How can a binder cover a patch of exposed rings while also satisfying the charged side chains beside it? This site on a glutaredoxin domain-containing protein from Actinomycetes sets tryptophan, proline and tyrosine next to a cluster of lysine and arginine.

Target sequence: MTAETNHVTIYATTWCPYCTSLRKRLDRTETPYDLVDVELDAEAAAWVESVNDGNRVVPTVKYSDGTHATNPEASAVRRKLEELTAGSTD

Starting minibinder, 93 residues: SSDDDDESAAEDVKEVEKEKIKEKKKILKMFDDGKASLKELKKVQKEAMYMIYYMIMMANKNDPSKAKNPSPHGPSEELRELYKEINKKIAKN

Predicted structure:
């Protein structure tokens, strides 16, 4: 039994149009994700900076396999999710 | 149905930018009407500033293939003008 309900976590801010665009495109296809507002979570902001050369680049997506993508297109997120769910048995 | 057609993320960002500009213009108008606080306007000012700088940074680091309109690479003229207008309003208060 897996307790993983979401393979995708979006690190975002409310002001960022790239974040809103990604979320709207994922919402249209009912792609599940968790959302973290980096202005409200210092540890999240630090992680985002650590994977972006010290810059707080949003959106940054973290996947359940520990990989990340900086400012990905929604299609890339969906393809990655498909891989994560299709290959989860291995 | 086809759900993998968002290769035009840059165009979506421009649409979202317009939506956020409209939201910020509404707050500016509410401020002019006495229905929004200076604190709310300063929040909008900061957000507009972050949007401008971030969109410039992203355009400079990244991809000229986003150039589909007169100013598609970074923040729109409308956003820059809104920011200037907000700055003037705050400076008077």
């Amino acid at each position: 039994m897996t307790a993983e309900t979401n393979h995708v976590t979006i690190y975002a801010t409310t002001w960022c149009p790239y974040c809103t665009s990604l979320r709207k495109r994922l919402d249209r296809t009912e792609t599940p994700y968790d959302l973290v507002d980096v202005e409200l979570d210092a540890e999240a902001a630090a992680w985002v900076e650590s994977v972006n050369d010290g810059n707080r680049v949003v959106p940054t997506v973290k996947y359940s396999d520990g990989t990340h993508a900086t400012n990905p297109e929604a299609s890339a997120v969906r393809r990655k999710l498909e891989e994560l769910t299709a290959g989860s048995t291995d | 149905s086809s759900d993998d057609d968002d290769e035009s993320a840059a165009e979506d960002v421009k649409e979202v930018e317009k939506e956020k500009i409209k939201e910020k213009k509404k707050i500016l108008k509410m401020f002019d009407d006495g229905k929004a606080s200076l604190k709310e306007l300063k929040k909008v000012q900061k957000e507009a500033m972050y949007m401008i700088y971030y969109m410039i940074m992203m355009a400079n680091k990244n991809d000229p293939s986003k150039a589909k309109n007169p100013s598609p690479h970074g923040p729109s003229e409308e956003l820059r003008e809104l920011y200037k207008e907000i700055n003037k309003k705050i400076a008077k208060n």

At the start, the binder's first helix runs from target Arg25 and Arg28 to Pro17 and Trp15, while its second lies against target Trp15, Pro17 and Tyr18. Every structure and binding outcome here is computed rather than measured. Each trial makes substitutions in the best binder so far, the template, and they carry forward only if they improve on it.

## Trial 1

What do Asp6Arg, Ala9Thr, Val16Asp and Glu47Gly do together? Predicted binding is far weaker, and no reliable pose emerges. Binder Val16 normally rests on target Pro17, Thr20 and Ser21, so burying a charge there may be costly, though the other substitutions could share the blame.

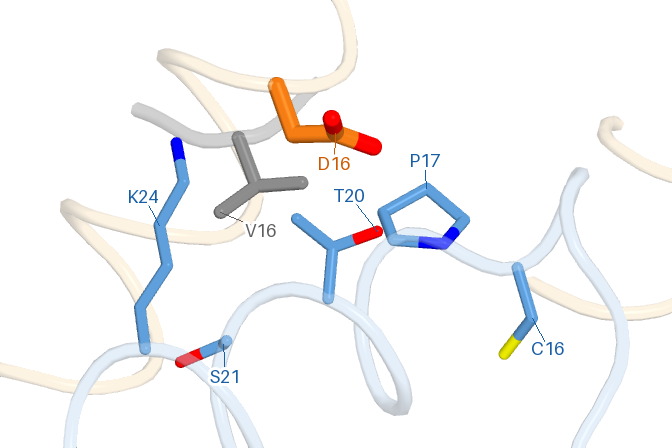
Val16Asp near target Pro17, Thr20 and Ser21, with the old side chain gray, the new one orange and target residues blue. In every panel, a dashed line is a polar contact in that particular model; the text follows the consensus of the predictions, so the two can differ.

## Trial 2

How do Tyr54Asn and Pro72Val fare? Predicted affinity is about the same, so neither is kept. Binder Asn54 retains the hydrogen bond to target Val58's backbone but leaves Cys16 and Tyr18. Binder Val72 reaches that tyrosine, perhaps compensating.

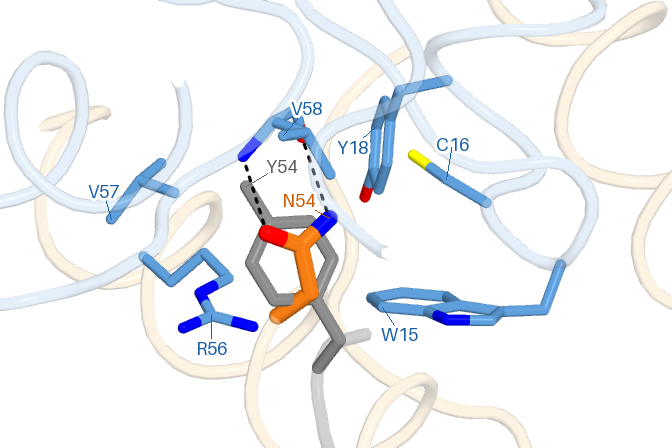
Tyr54Asn beside target Trp15, Tyr18 and Val58.

## Trial 3

What follows from Asp4Gly and Glu19Asn? The pair is expected to hurt. Salt bridges to target Arg78 and Lys24 disappear, suggesting that pairing with this positive surface matters.

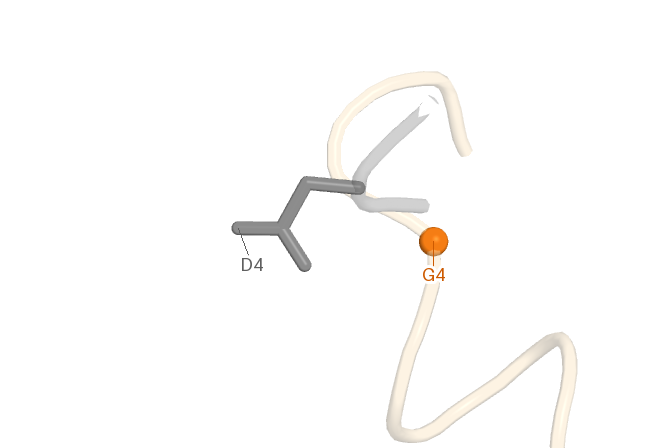
Asp4Gly, with the old binder laid onto the new pose.

## Trial 4

What if Val16Ser and Glu17Ser come together? This is expected to be a far weaker binder, with no dependable placement. Serine offers less nonpolar surface than valine to target Pro17, and two adjacent serines may also loosen the helix.

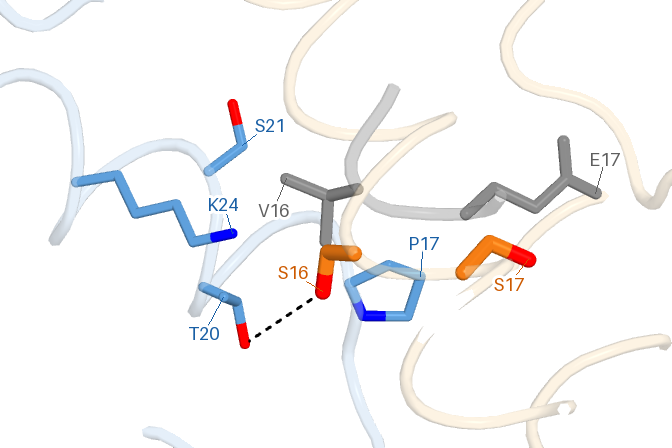
Val16Ser and Glu17Ser near target Pro17 and Thr20.

## Trial 5

Where do Lys20Met and Met51His lead? Predicted affinity is far lower. Both original side chains lie against target Trp15 and Pro17, and the lysine also hydrogen-bonds to target Thr14 and Thr20. The new pose is too uncertain to show which change matters.

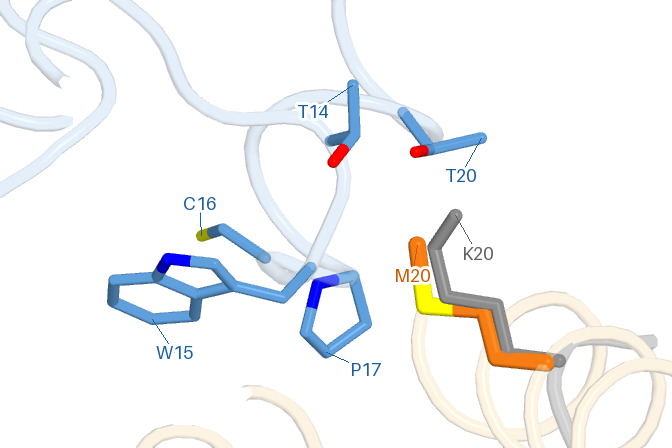
Lys20Met near target Trp15, Pro17 and Thr20.

## Trial 6

What about Asp12Glu, Lys20Met, Tyr54Asn and Lys61Met? Predicted binding is stronger, and all four enter the template. The longer binder Glu12 keeps its salt bridges to target Arg25 and Arg28 and adds a hydrogen bond to Ser21. Binder Met20 gives up hydrogen bonds and nestles against target Trp15, Cys16 and Pro17, while binder Met61 reaches target Val57. Binder Asn54 preserves the backbone bond.

No single substitution earns the credit, but methionine's acceptance at position 20 points to Met51His as the likelier problem in trial 5.

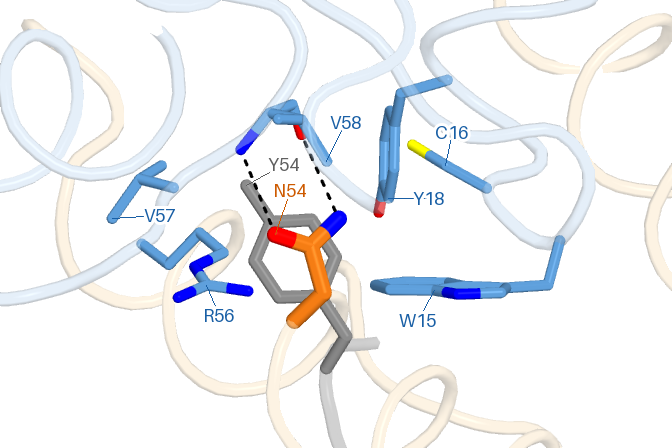
Tyr54Asn beside target Trp15, Cys16 and Val58.

## Trial 7

How do Glu12Asp and Ala67His compare? Predicted binding is essentially unchanged, and the template stays. Binder Asp12 pairs with target Lys24 instead of the arginines, plausibly an even exchange. Binder His67 makes no lasting contact.

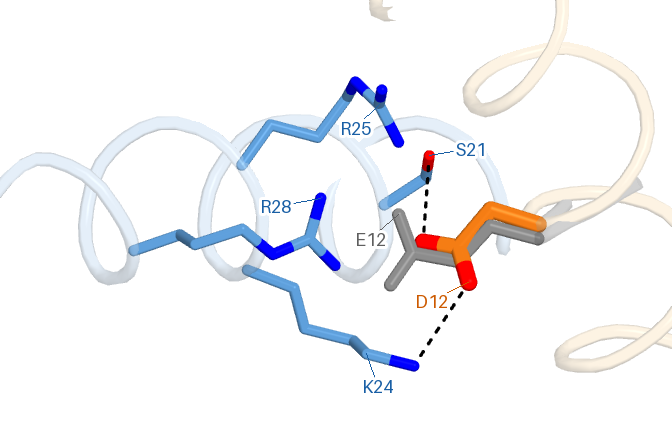
Glu12Asp among target Ser21, Lys24, Arg25 and Arg28.

## Trial 8

What happens with Met20Phe and Tyr53Arg? They are expected to hurt greatly. Binder Phe20 keeps target Trp15 but loses Cys16 and Pro17, suggesting that a rigid ring fits less well than flexible methionine. Binder Arg53 loses a faint contact with target Asn55 and may contribute too.

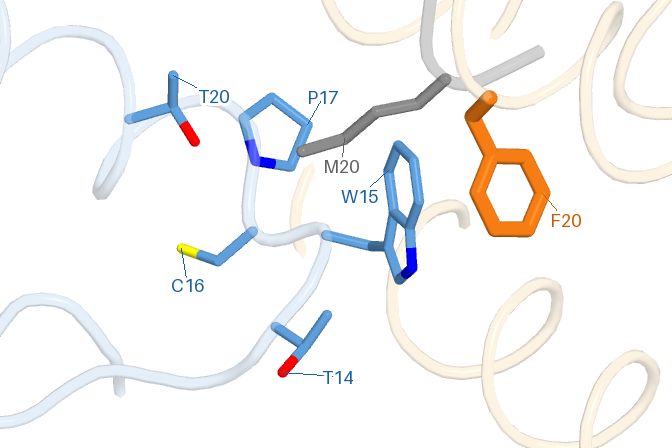
Met20Phe near target Trp15, Cys16 and Pro17.

## Trial 9

Which way do Glu12Leu and Val13Phe move things? Predicted affinity is lower. Binder Leu12 touches target Lys24 and Arg25 but cannot form salt bridges. That loss may outweigh binder Phe13's added contact with target Pro17.

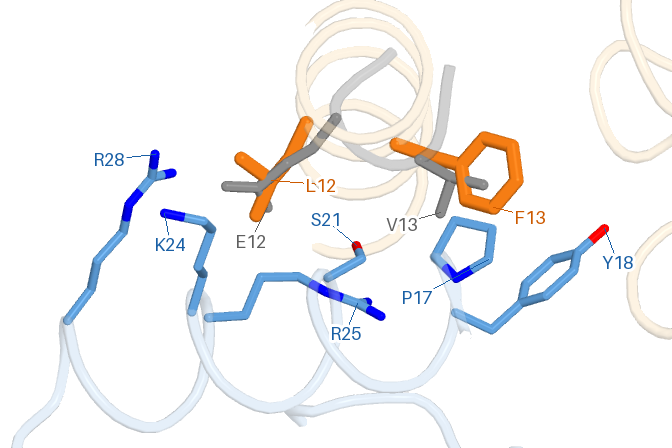
Glu12Leu and Val13Phe near target Pro17, Tyr18 and Arg25.

## Trial 10

What comes of Glu12Asp, Val16Leu, Glu17Lys and Ala67Leu? The result is expected to be a weaker binder. Binder Leu16 gains target Ser21, but binder Asp12 loses its hydrogen bond to that serine, and binder Met55 leaves target Tyr18. Reversing the charge at position 17 may also suit this basic site poorly.

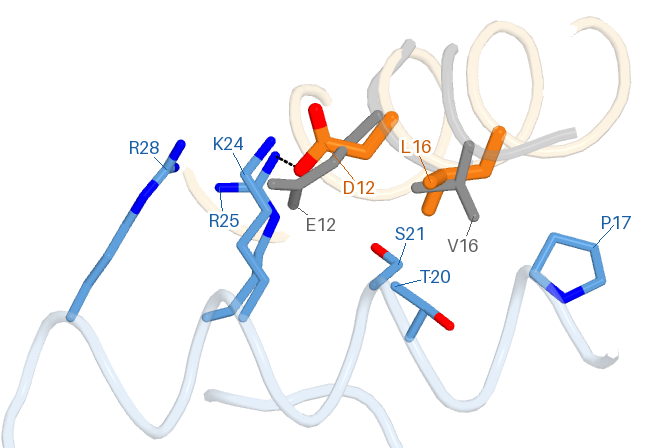
Glu12Asp and Val16Leu near target Pro17, Ser21 and Arg25.

## Trial 11

And Ala9His with Met51Glu? Predicted binding is weaker. Binder His9 exchanges contact with target Arg25 for a hydrogen bond to Ser21. Binder Glu51 places a carboxylate against target Trp15 and Pro17, where shedding water is probably costly.

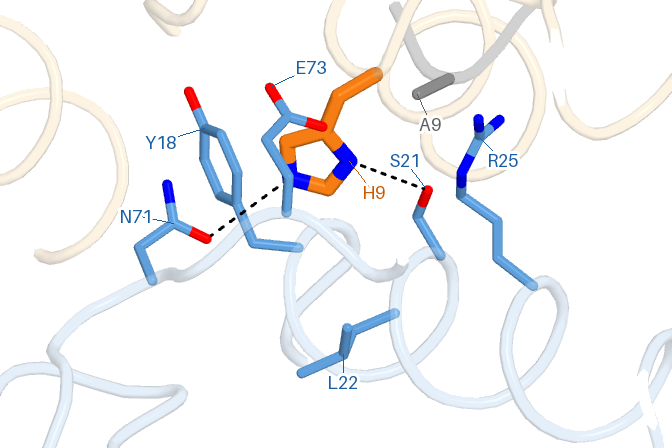
Ala9His near target Ser21, Arg25 and Glu73.

## Trial 12

How does the template take Glu47Ile, Met58Trp, Asn62Thr and Ala67Tyr? Predicted affinity is much lower. Binder Trp58 gains target Thr70 and a hydrogen bond to Val58's backbone, yet binder Glu17 and Met51 both lose target Pro17. The added bulk may shift the helices.

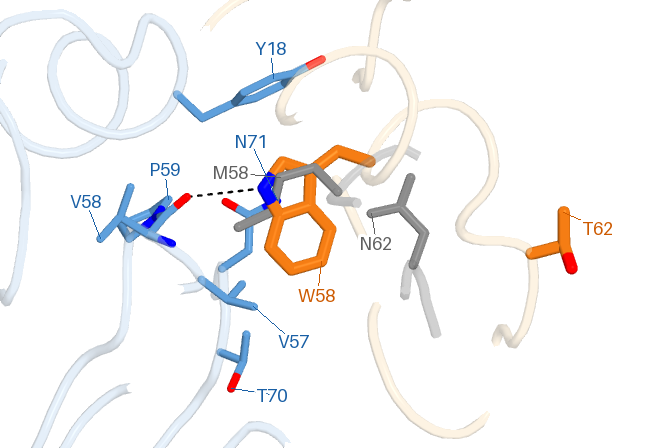
Met58Trp and Asn62Thr near target Tyr18, Val58 and Thr70.

## Trial 13

What is the effect of Val13Leu, Val16Ala, Met57Ile and His73Gln? Predicted binding is much weaker. Binder Ala16 still touches target Pro17 and Thr20 but probably fills the space less well. Binder Glu12 loses its bond to target Ser21, and binder Met61 leaves target Val57. The other three substitutions gain contacts, so the size of the drop is hard to explain.

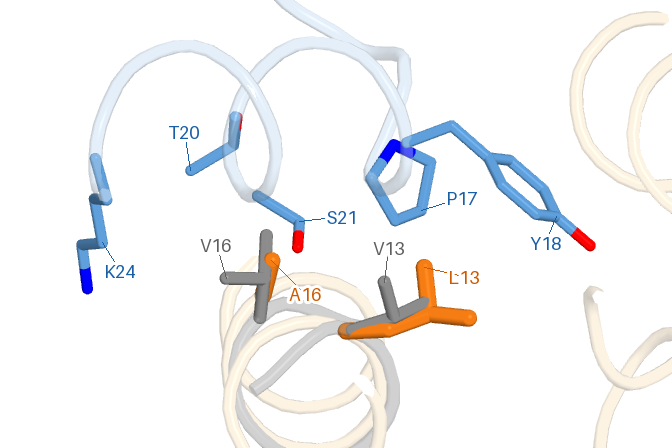
Val16Ala and Val13Leu near target Pro17, Tyr18 and Thr20.

## Trial 14

What do Ala9Trp and Met57Thr bring? They are expected to hurt. Binder Trp9 hydrogen-bonds to target Ser21 while binder Glu12 stops doing so, hinting at competition. The shorter binder Thr57 no longer reaches target Asn55.

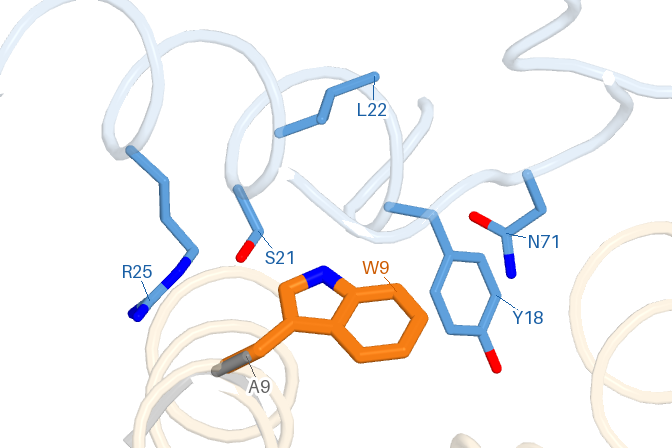
Ala9Trp near target Ser21, Arg25 and Asn71.

## Trial 15

How about Val16Ile and Met58Ile? This is expected to be a stronger binder, and it becomes the template. Binder Ile16 adds target Ser21 to Pro17 and Thr20, and binder Val13 regains that proline. Binder Ile58 gives up target Val58 but holds Tyr18, Val57 and Asn71. A snugger nonpolar fit is plausible, though either substitution could be responsible.

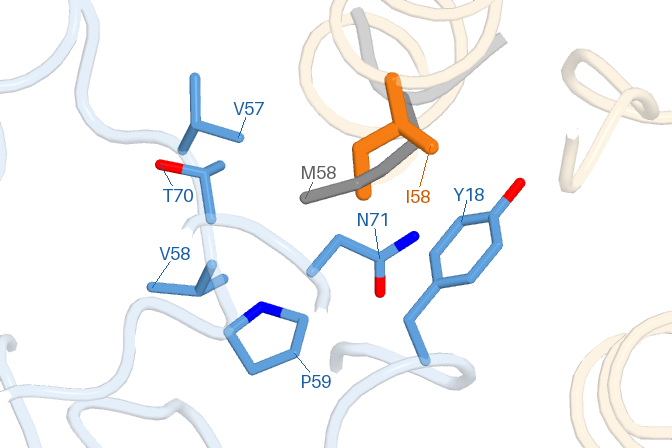
Met58Ile near target Tyr18, Val57 and Asn71.

## Trial 16

What changes with Asp5Glu and Ser8Glu? Predicted affinity is higher, and both join the template. Where aspartate has no stable partner, binder Glu5 forms salt bridges with target Arg25 and Arg78. Binder Glu8 keeps a backbone hydrogen bond to target Arg25 and adds a salt bridge. Longer reach and extra negative charge probably suit these arginines.

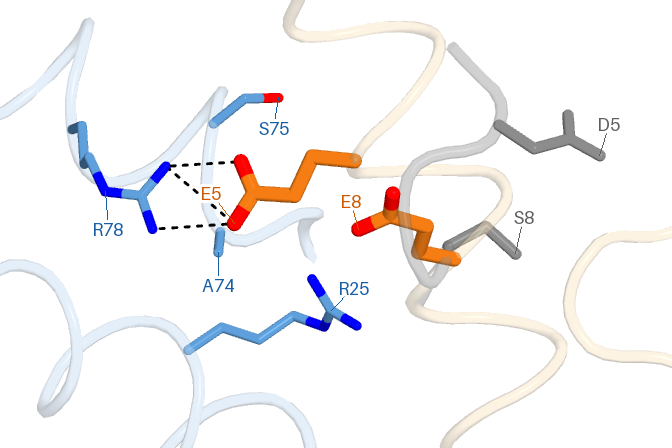
Asp5Glu and Ser8Glu near target Arg25 and Arg78, with the old binder laid onto the new pose.

## Trial 17

Where do Glu5Gln, Glu8Pro, Asn54Tyr and Ser71Thr leave the design? Predicted binding is weaker. The salt bridges from binder positions 5 and 8 vanish, and proline may disturb the helix. Binder Tyr54 finds target Glu39 but loses the bond to Val58's backbone.

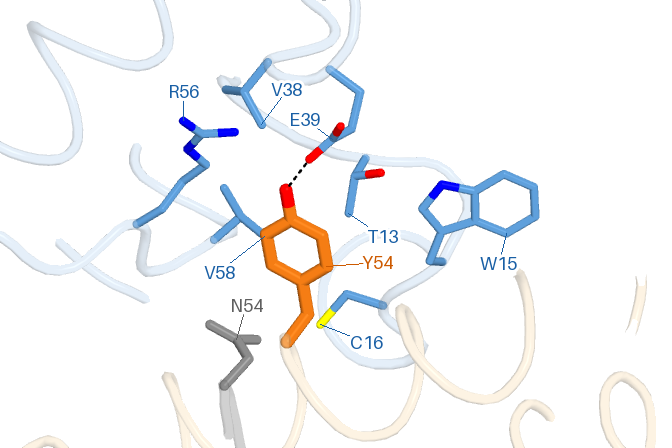
Asn54Tyr near target Cys16, Glu39 and Val58.

## What the target favors

The best design comes from trial 16, with far stronger predicted binding than the start. It carries Asp5Glu, Ser8Glu, Asp12Glu, Val16Ile, Lys20Met, Tyr54Asn, Met58Ile and Lys61Met.

Final sequence: SSDDEDEEAAEEVKEIEKEMIKEKKKILKMFDDGKASLKELKKVQKEAMYMIYNMIMIANMNDPSKAKNPSPHGPSEELRELYKEINKKIAKN

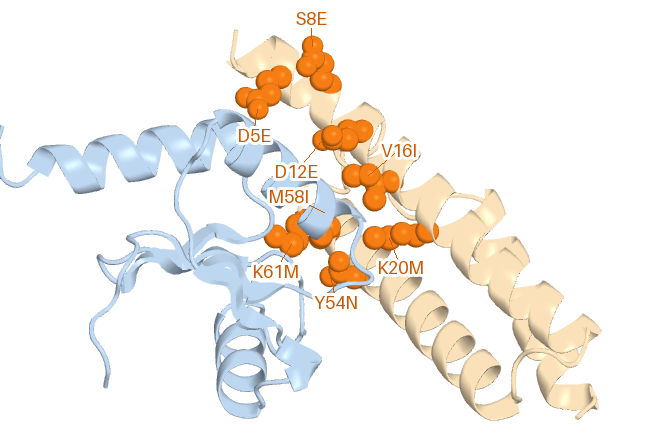
The final complex, with the target pale blue, the binder pale orange and side chains that differ from the start as orange spheres.

The predictions favor acidic side chains at binder positions 5, 8 and 12, facing target Lys24, Arg25, Arg28 and Arg78. Over target Trp15, Pro17 and Tyr18, they favor medium-sized nonpolar ones: binder Val13, Ile16, Met20, Met51, Met55 and Ile58. Binder Asn54 supplies a hydrogen bond to target Val58's backbone, as tyrosine does in the starting design.

Predicted affinity tends to fall when salt-bridging acids are removed, when binder position 16 shrinks or turns polar, when position 51 turns polar, or when rings enter positions 9, 13, 20 or 58. These are inferences from combined substitutions, but they suggest that matching size and charge matters more than simply adding contacts.